The target was outer membrane protein assembly factor BamE from Rhizomicrobium.

Target sequence: MAVQPPAPLPTPAPARPKRIVKEETKEPERLASVDPKSLIGLQPNAVERLLGSPTNVTRSTPSLVWTYAGQGCSFKVVFYPDIKTESFHALKFSASNGEDNSCIRNILTVKSNGPS

Starting binder sequence: LFFFLFFFKNRREFRRYMRRIRRYLEDILEEMRRNGEITAEEMIEILAWFDYFVLEGLRELERR

Modelled complex:
């Protein structure tokens, strides 16, 4: 059946189910984490909202590569052309040490050490 | 590249046509991949180049 709307995101965003929902919302450690797989399909501005500005931008036509330097690792996001949106979208990512989850978490932790 | 764009009146017509071509190209490449004539990586690269040139064409048509 349809189980779409109510559960997903107790959004701090607009719609809060006015009923007693479980909320929605988020644990602190979850707020600081980004699943690397969630980057797939995102346009550069969406990736920038999640990870911040890249350390380096490299054009490797037909792709565009963003590199984030962390402590002890670098994380790359590779964008490819997308005719549907007339833009680029992320199709690949990798951490230099092979630990994608820990590398991206390290990058986010460094960026959020101030106010988050 | 610019010669080809002369045949299209607007961006929507160009995009629709090129997306149709892309489907045919994808079908051909998939068959070649299955036959071992190209690798999956080569197929991805060919499609990426195709898409890149389509985006360049769309950018040029935007000026009209």
């Amino acid at each position: 059946m349809a189980v779409q709307p109510p559960a997903p995101l107790p959004t701090p965003a607009p719609a809060r189910p006015k009923r007693i929902v479980k909320e929605e919302t988020k644990e602190p450690e979850r707020l600081a984490s980004v699943d690397p797989k969630s980057l797939i399909g995102l346009q550069p501005n969406a990736v920038e909202r999640l990870l911040g500005s890249p350390t380096n931008v490299t054009r490797s036509t037909p792709s565009l590569v963003w590199t984030y330097a962390g402590q002890g690792c670098s994380f790359k996001v590779v964008f490819y052309p997308d005719i549907k949106t007339e833009s680029f979208h992320a199709l690949k990512f990798s951490a230099s040490n092979g630990e994608d989850n820990s590398c991206i978490r390290n990058i986010l932790t460094v960026k959020s050490n101030g106010p988050s | 590249l610019f010669f080809f764009l002369f045949f299209f009146k607007n961006r929507r017509e160009f995009r629709r046509y090129m997306r149709r071509i892309r489907r045919y190209l994808e079908d051909i490449l998939e068959e070649m991949r299955r036959n071992g004539e190209i690798t999956a990586e080569e197929m991805i690269e060919i499609l990426a180049w195709f898409d890149y040139f389509v985006l360049e064409g769309l950018r040029e048509l935007e000026r009209r």

All structures and outcomes here came from computational prediction, and none was measured in an assay.

## Variant 1

Following R11E+L55K, the binder was predicted to bind far less tightly than the starting design, the initial reference. No reliable pose emerged. R11, on binder helix 2, had formed a salt bridge with target E86, while L55, on helix 3, had packed against target P81 and E86. Glutamate would repel E86 and lysine would bring charge into a packed site, so either could have been responsible.

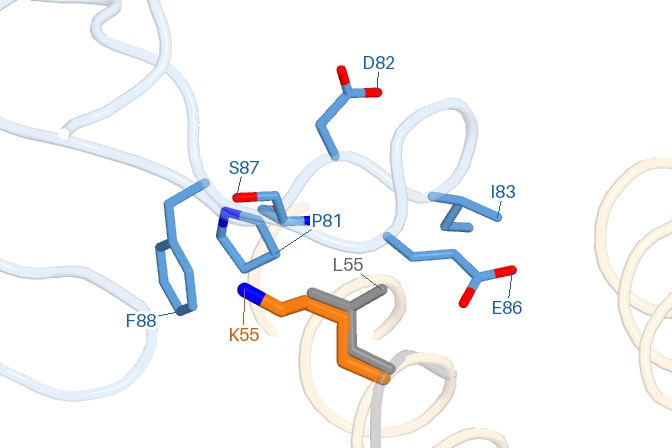
L55K near target P81 and E86, with the variant overlaid on the earlier pose (old side chain gray, new orange, target residues blue). Here and below, any dashes link polar atoms that lie close in one sampled model; only those that persist from model to model count as bonds in the text.

## Variant 2

With R19L+R22K, the target was predicted to be held about equally tightly, and the reference was retained. On helix 2, L19 packed against target I83 as R19 had, and K22, like R22, only grazed it. This suggested that nonpolar carbon sufficed at position 19. Binder D51 also came close to the like-charged target D82.

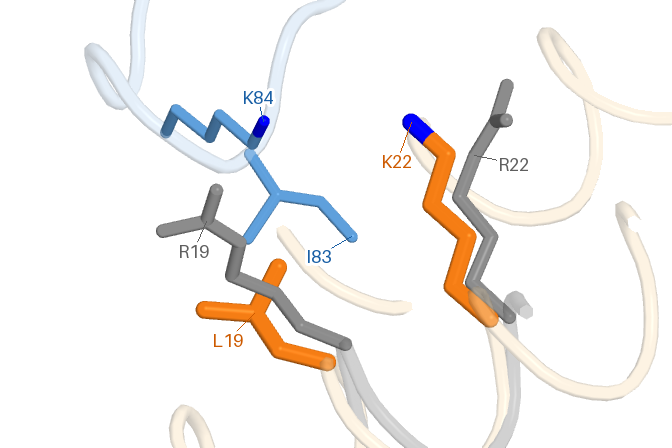
R19L and R22K beside target I83 and K84.

## Variant 3

W49L+Y52V was predicted to reduce affinity. Both aromatic residues, on helix 3, had covered target T61 and P62. L49 kept these contacts, but V52 exchanged T61 for P81. Rings stack well on proline, and their loss may have outweighed the new contacts of binder E45 with target Y80, A48 with P81, and R15 with the I83 backbone.

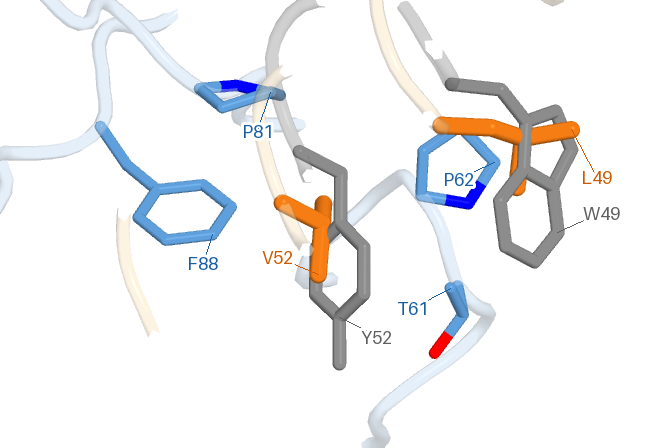
Y52V and W49L with target T61, P62 and P81.

## Variant 4

E45K+L55M appeared to leave predicted affinity lower. E45, on helix 3, had brushed target P62, whereas K45 made no lasting contact. M55 still met target E86 but lay against S87 instead of P81. Lost packing on the proline was a plausible cause, although the charge reversal could have contributed.

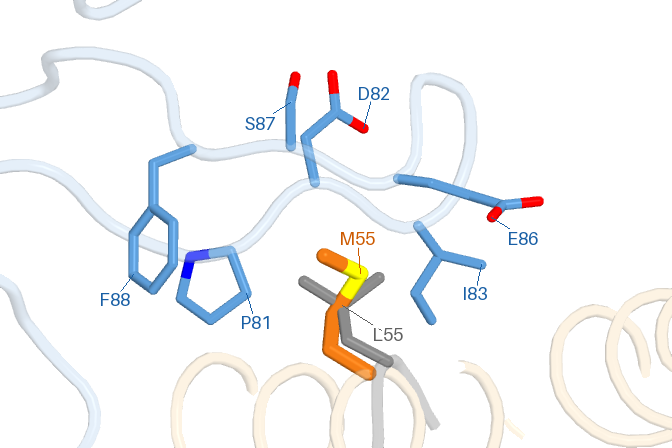
L55M among target P81, E86 and S87.

## Variant 5

Against the reference, E45F+Y52G+L55Q was a much weaker binder in the model. Its placement was uncertain. Glycine removed the ring covering target T61 and P62 and tends to destabilize helices, while glutamine offered P81 a polar partner. These changes probably mattered more than replacing the peripheral E45.

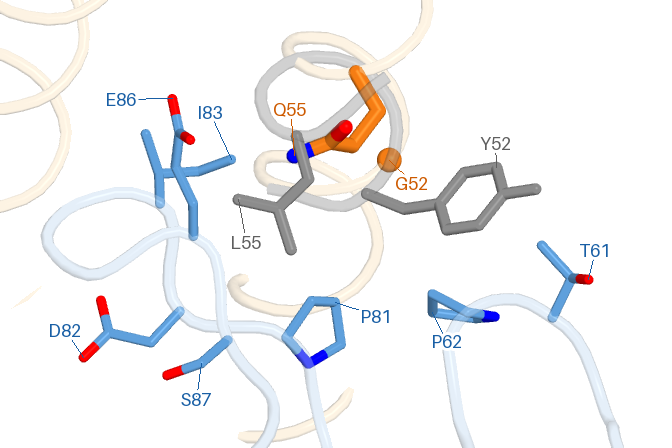
L55Q and Y52G with target T61, P62, P81 and E86.

## Variant 6

For R22I+D51W, predicted binding deteriorated sharply. The complex could not be modelled reliably. R22 had scarcely reached target I83, but D51, on helix 3, had sat against both P81 and I83, where a bulky indole may have lacked room.

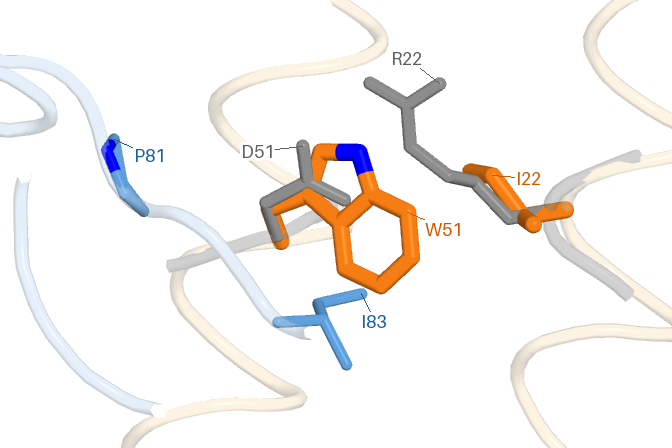
D51W and R22I near target P81 and I83, with the variant overlaid on the earlier pose.

## Variant 7

After L55F+L58Q, the binder was expected to bind far less tightly. No dependable pose was found. Both leucines on helix 3 had packed against target E86, and L55 also against P81. A rigid ring and a polar amide may have matched this surface poorly, though their effects could not be separated.

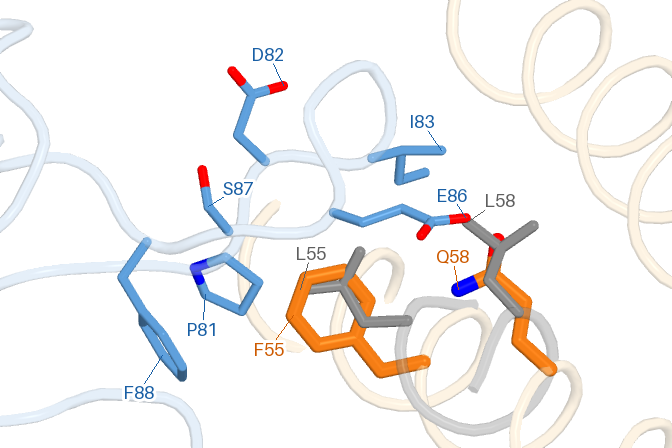
L55F and L58Q around target P81 and E86.

## Variant 8

With R11Q+A48D+F50M, the predicted hold on the target was much weaker. The binding mode was unresolved. Q11 could not preserve the salt bridge to target E86, and D48 put a charge where alanine, on helix 3, had packed against P62 and Y80. Both seemed costlier than replacing F50, which had only skimmed I83.

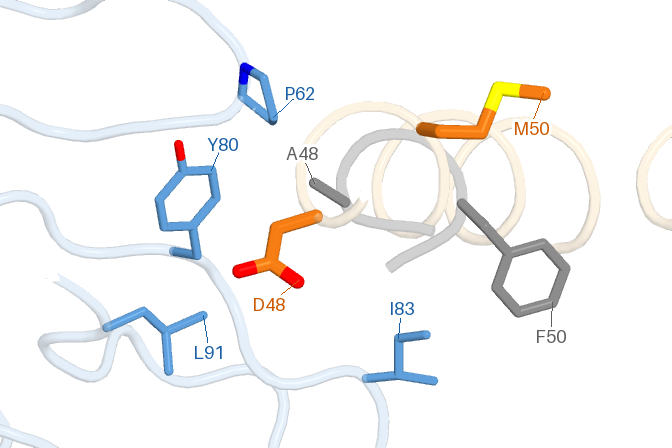
A48D and F50M with target P62, Y80 and I83.

## Variant 9

I44V+Y52V+L55K was predicted to reduce affinity greatly. The model gave no trustworthy pose. I44, on helix 3, had been marginal to target Y80, so the likelier causes were the lost ring over T61 and P62 and the charge introduced beside P81.

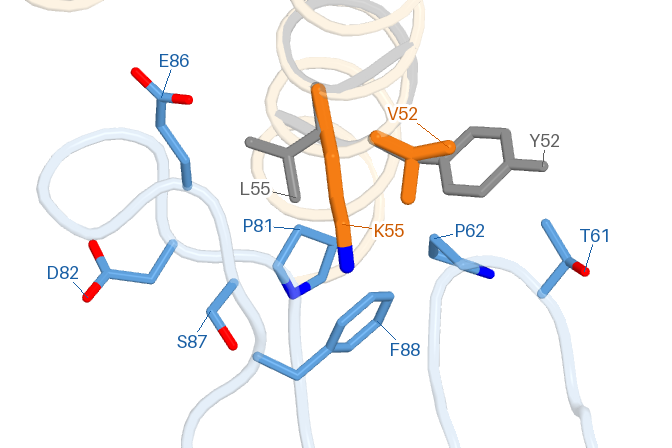
Y52V and L55K near target T61, P62 and P81, with the variant overlaid on the earlier pose.

## Variant 10

A48L+L58F left modelled affinity lower. L48 retained alanine's contacts with target P62 and Y80, F58 reached I83 as well as E86, and binder L55 gained target F88. The added contacts did not explain the decline, although the larger side chains may have hindered close seating of helix 3.

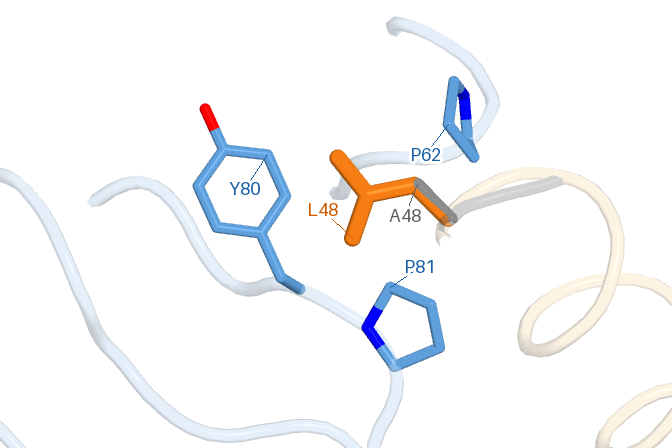
A48L with target P62, Y80 and P81, with the old binder overlaid on the new pose.

## Variant 11

Relative to the reference, D51S+R63S bound more tightly in the model and became the new reference. S51 kept aspartate's contacts with target P81 and I83, while position 63, at the end of helix 3, had no stable contact before or after. On helix 2, R15 gained packing with target E86, R19 with K84, and R22 with I83. Removing a negative charge near target D82 was a plausible explanation, but D51S was not tested alone.

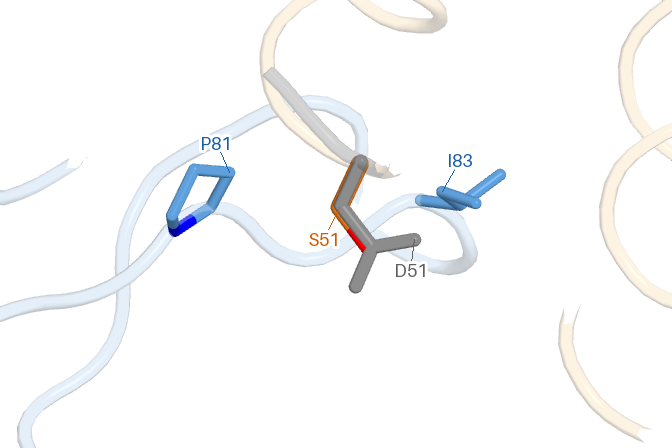
D51S against target P81 and I83.

## Variant 12

For R19A+S51T+L55F, predicted binding fell steeply. No credible pose remained. Alanine removed the charge near target K84 but also most of the side chain that had packed against I83 and K84. Threonine added a branch beside P81 and I83, and L55F recurred from variant 7, so several causes were possible.

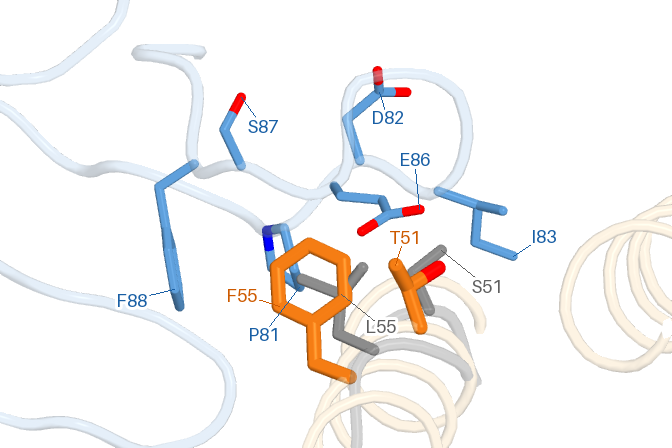
L55F and S51T with target P81, I83 and E86.

## Variant 13

Following R15H+Y52V+L55R, the binder was predicted to bind far less tightly. Its position could not be established. R15 had packed against target I83 and E86, hydrogen-bonded to the K84 backbone and formed a salt bridge with E86. Shorter, mostly neutral histidine was unlikely to do all this, and packing at positions 52 and 55 was probably compromised too.

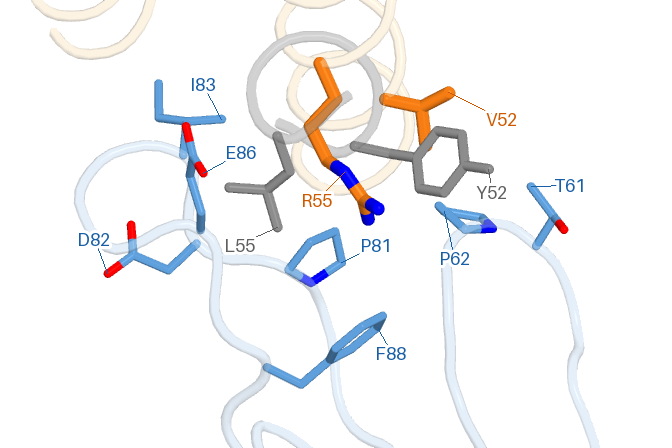
L55R and Y52V with target T61, P62, P81 and E86.

## Variant 14

With Y52W+L58R, the target was expected to be held much more weakly. W52 kept target T61 and P62 and added P81. R58 still packed against E86 and gained a salt bridge to it, but binder R11 lost its own. The arginines may have competed for one carboxylate, although this exchange did not clearly account for so large a decline.

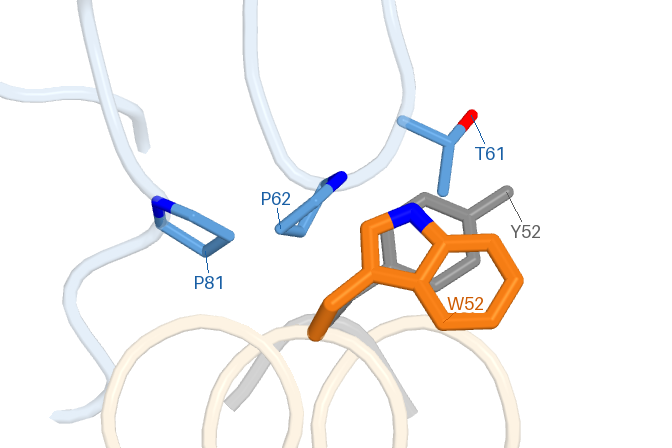
Y52W against target T61, P62 and P81.

## Variant 15

M18R+S51A was predicted to reduce affinity markedly. No reliable complex was obtained. M18, on helix 2, had lain at the edge of target I83, and arginine there could have disturbed the nonpolar surroundings or the binder's own fold. Alternatively, the serine hydroxyl beside P81 and I83 may have mattered, though no hydrogen bond to the target had been seen.

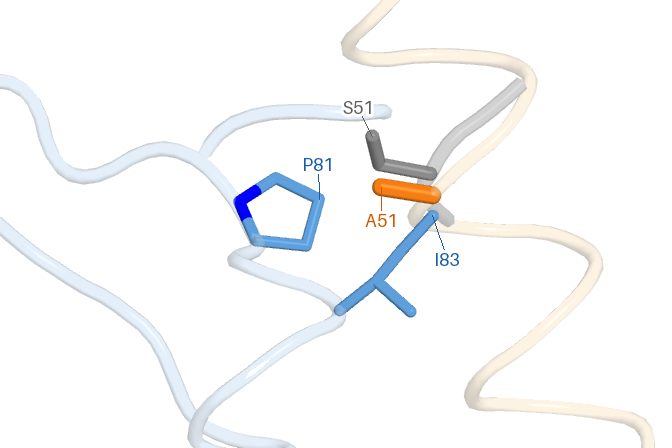
S51A beside target P81 and I83.

## Variant 16

R15K+E56Q appeared to leave predicted affinity higher, and both substitutions were carried forward. K15 preserved the packing against target I83 and E86, the hydrogen bond to the K84 backbone and the E86 salt bridge, and added packing against K84. Lysine may have fitted this loop better while keeping the positive charge. Position 56, on helix 3, made no persistent contact in either form, but an indirect contribution remained possible.

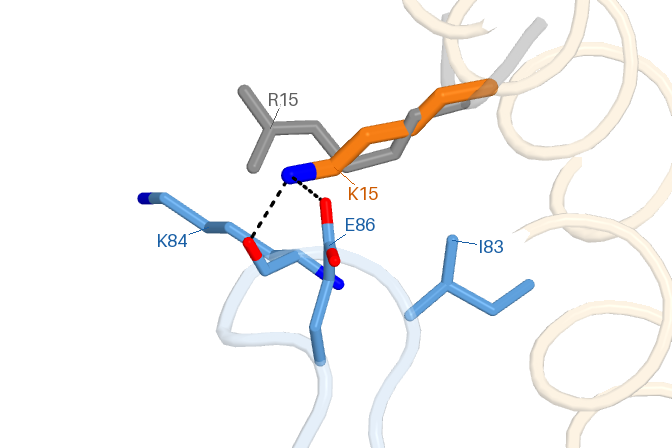
R15K with target I83, K84 and E86.

## Variant 17

Against the reference, E45K+L55T was a far weaker binder in the model. K45 again lost the slight contact with target P62. T55 only brushed P81, D82 and I83, whereas leucine had packed against P81 and E86. Threonine was probably too short and polar to fill the site.

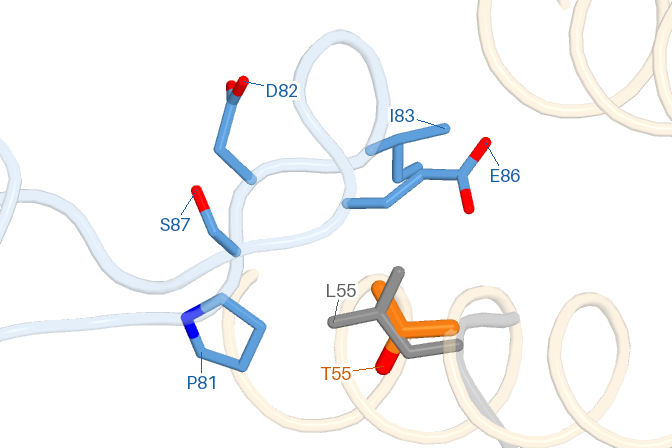
L55T near target P81, D82, I83 and E86.

## Variant 18

For R19V+D27R+A48G, predicted binding improved, and this variant became the reference. V19 kept the packing against target I83 and K84 without placing a positive charge near that lysine. G48 only grazed P62, Y80 and P81, but binder E45 now packed against and hydrogen-bonded to Y80, and I44 met target K92. Removing the methyl group may have let this part of helix 3 settle closer. Position 27, on helix 2, had no stable contact before or after, and no single substitution could be credited.

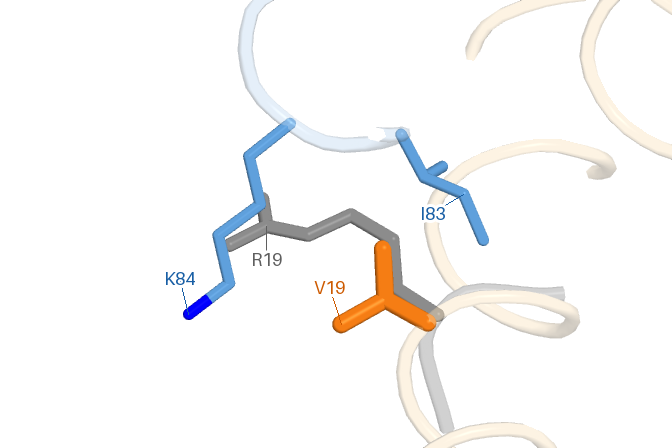
R19V against target I83 and K84.

## Variant 19

After Y52M+L55E, the binder was expected to bind far less tightly. No dependable pose emerged. Methionine removed the ring over target T61 and P62, and glutamate replaced the leucine packed against P81 with a charge likely to repel E86.

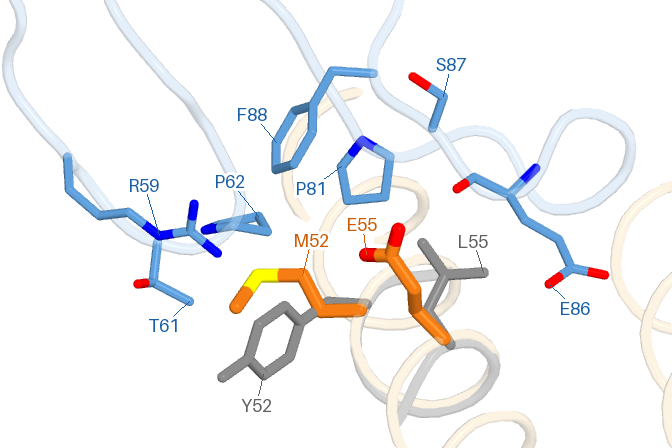
Y52M and L55E near target T61, P62, P81 and E86, with the variant overlaid on the earlier pose.

## Final design and target preferences

The best design was variant 18, which carried R15K+R19V+D27R+A48G+D51S+E56Q+R63S. Its interface was modelled with confidence, and it was predicted to bind far more tightly than the starting design.

Final binder sequence: LFFFLFFFKNRREFKRYMVRIRRYLERILEEMRRNGEITAEEMIEILGWFSYFVLQGLRELESR

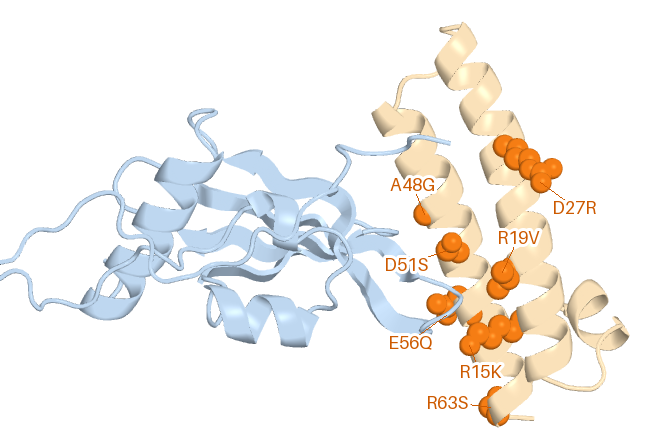
The final complex, with the target pale blue, the binder pale orange and side chains that differ from the start as orange spheres.

The predictions favored a binder that surrounded target I83 with packing from V19, R22, F50, S51 and V54, and met target E86 with positive charges at positions 11 and 15 and leucines at 55 and 58. They also favored W49 and Y52 over target T61 and P62, and small, uncharged residues at 48 and 51, specifically glycine and serine. At the edge of the final interface, binder I44 and E45 engaged target Y80, and E41 formed a salt bridge with target K92.

Every variant that replaced binder L55 or Y52 was predicted to bind more weakly, whatever the replacement, although each also carried other substitutions. With the same caveat, the predictions argued against bulk at 48 or 51, loss of positive charge at 11 or 15, replacement of L58, and acidic side chains facing target D82 or E86.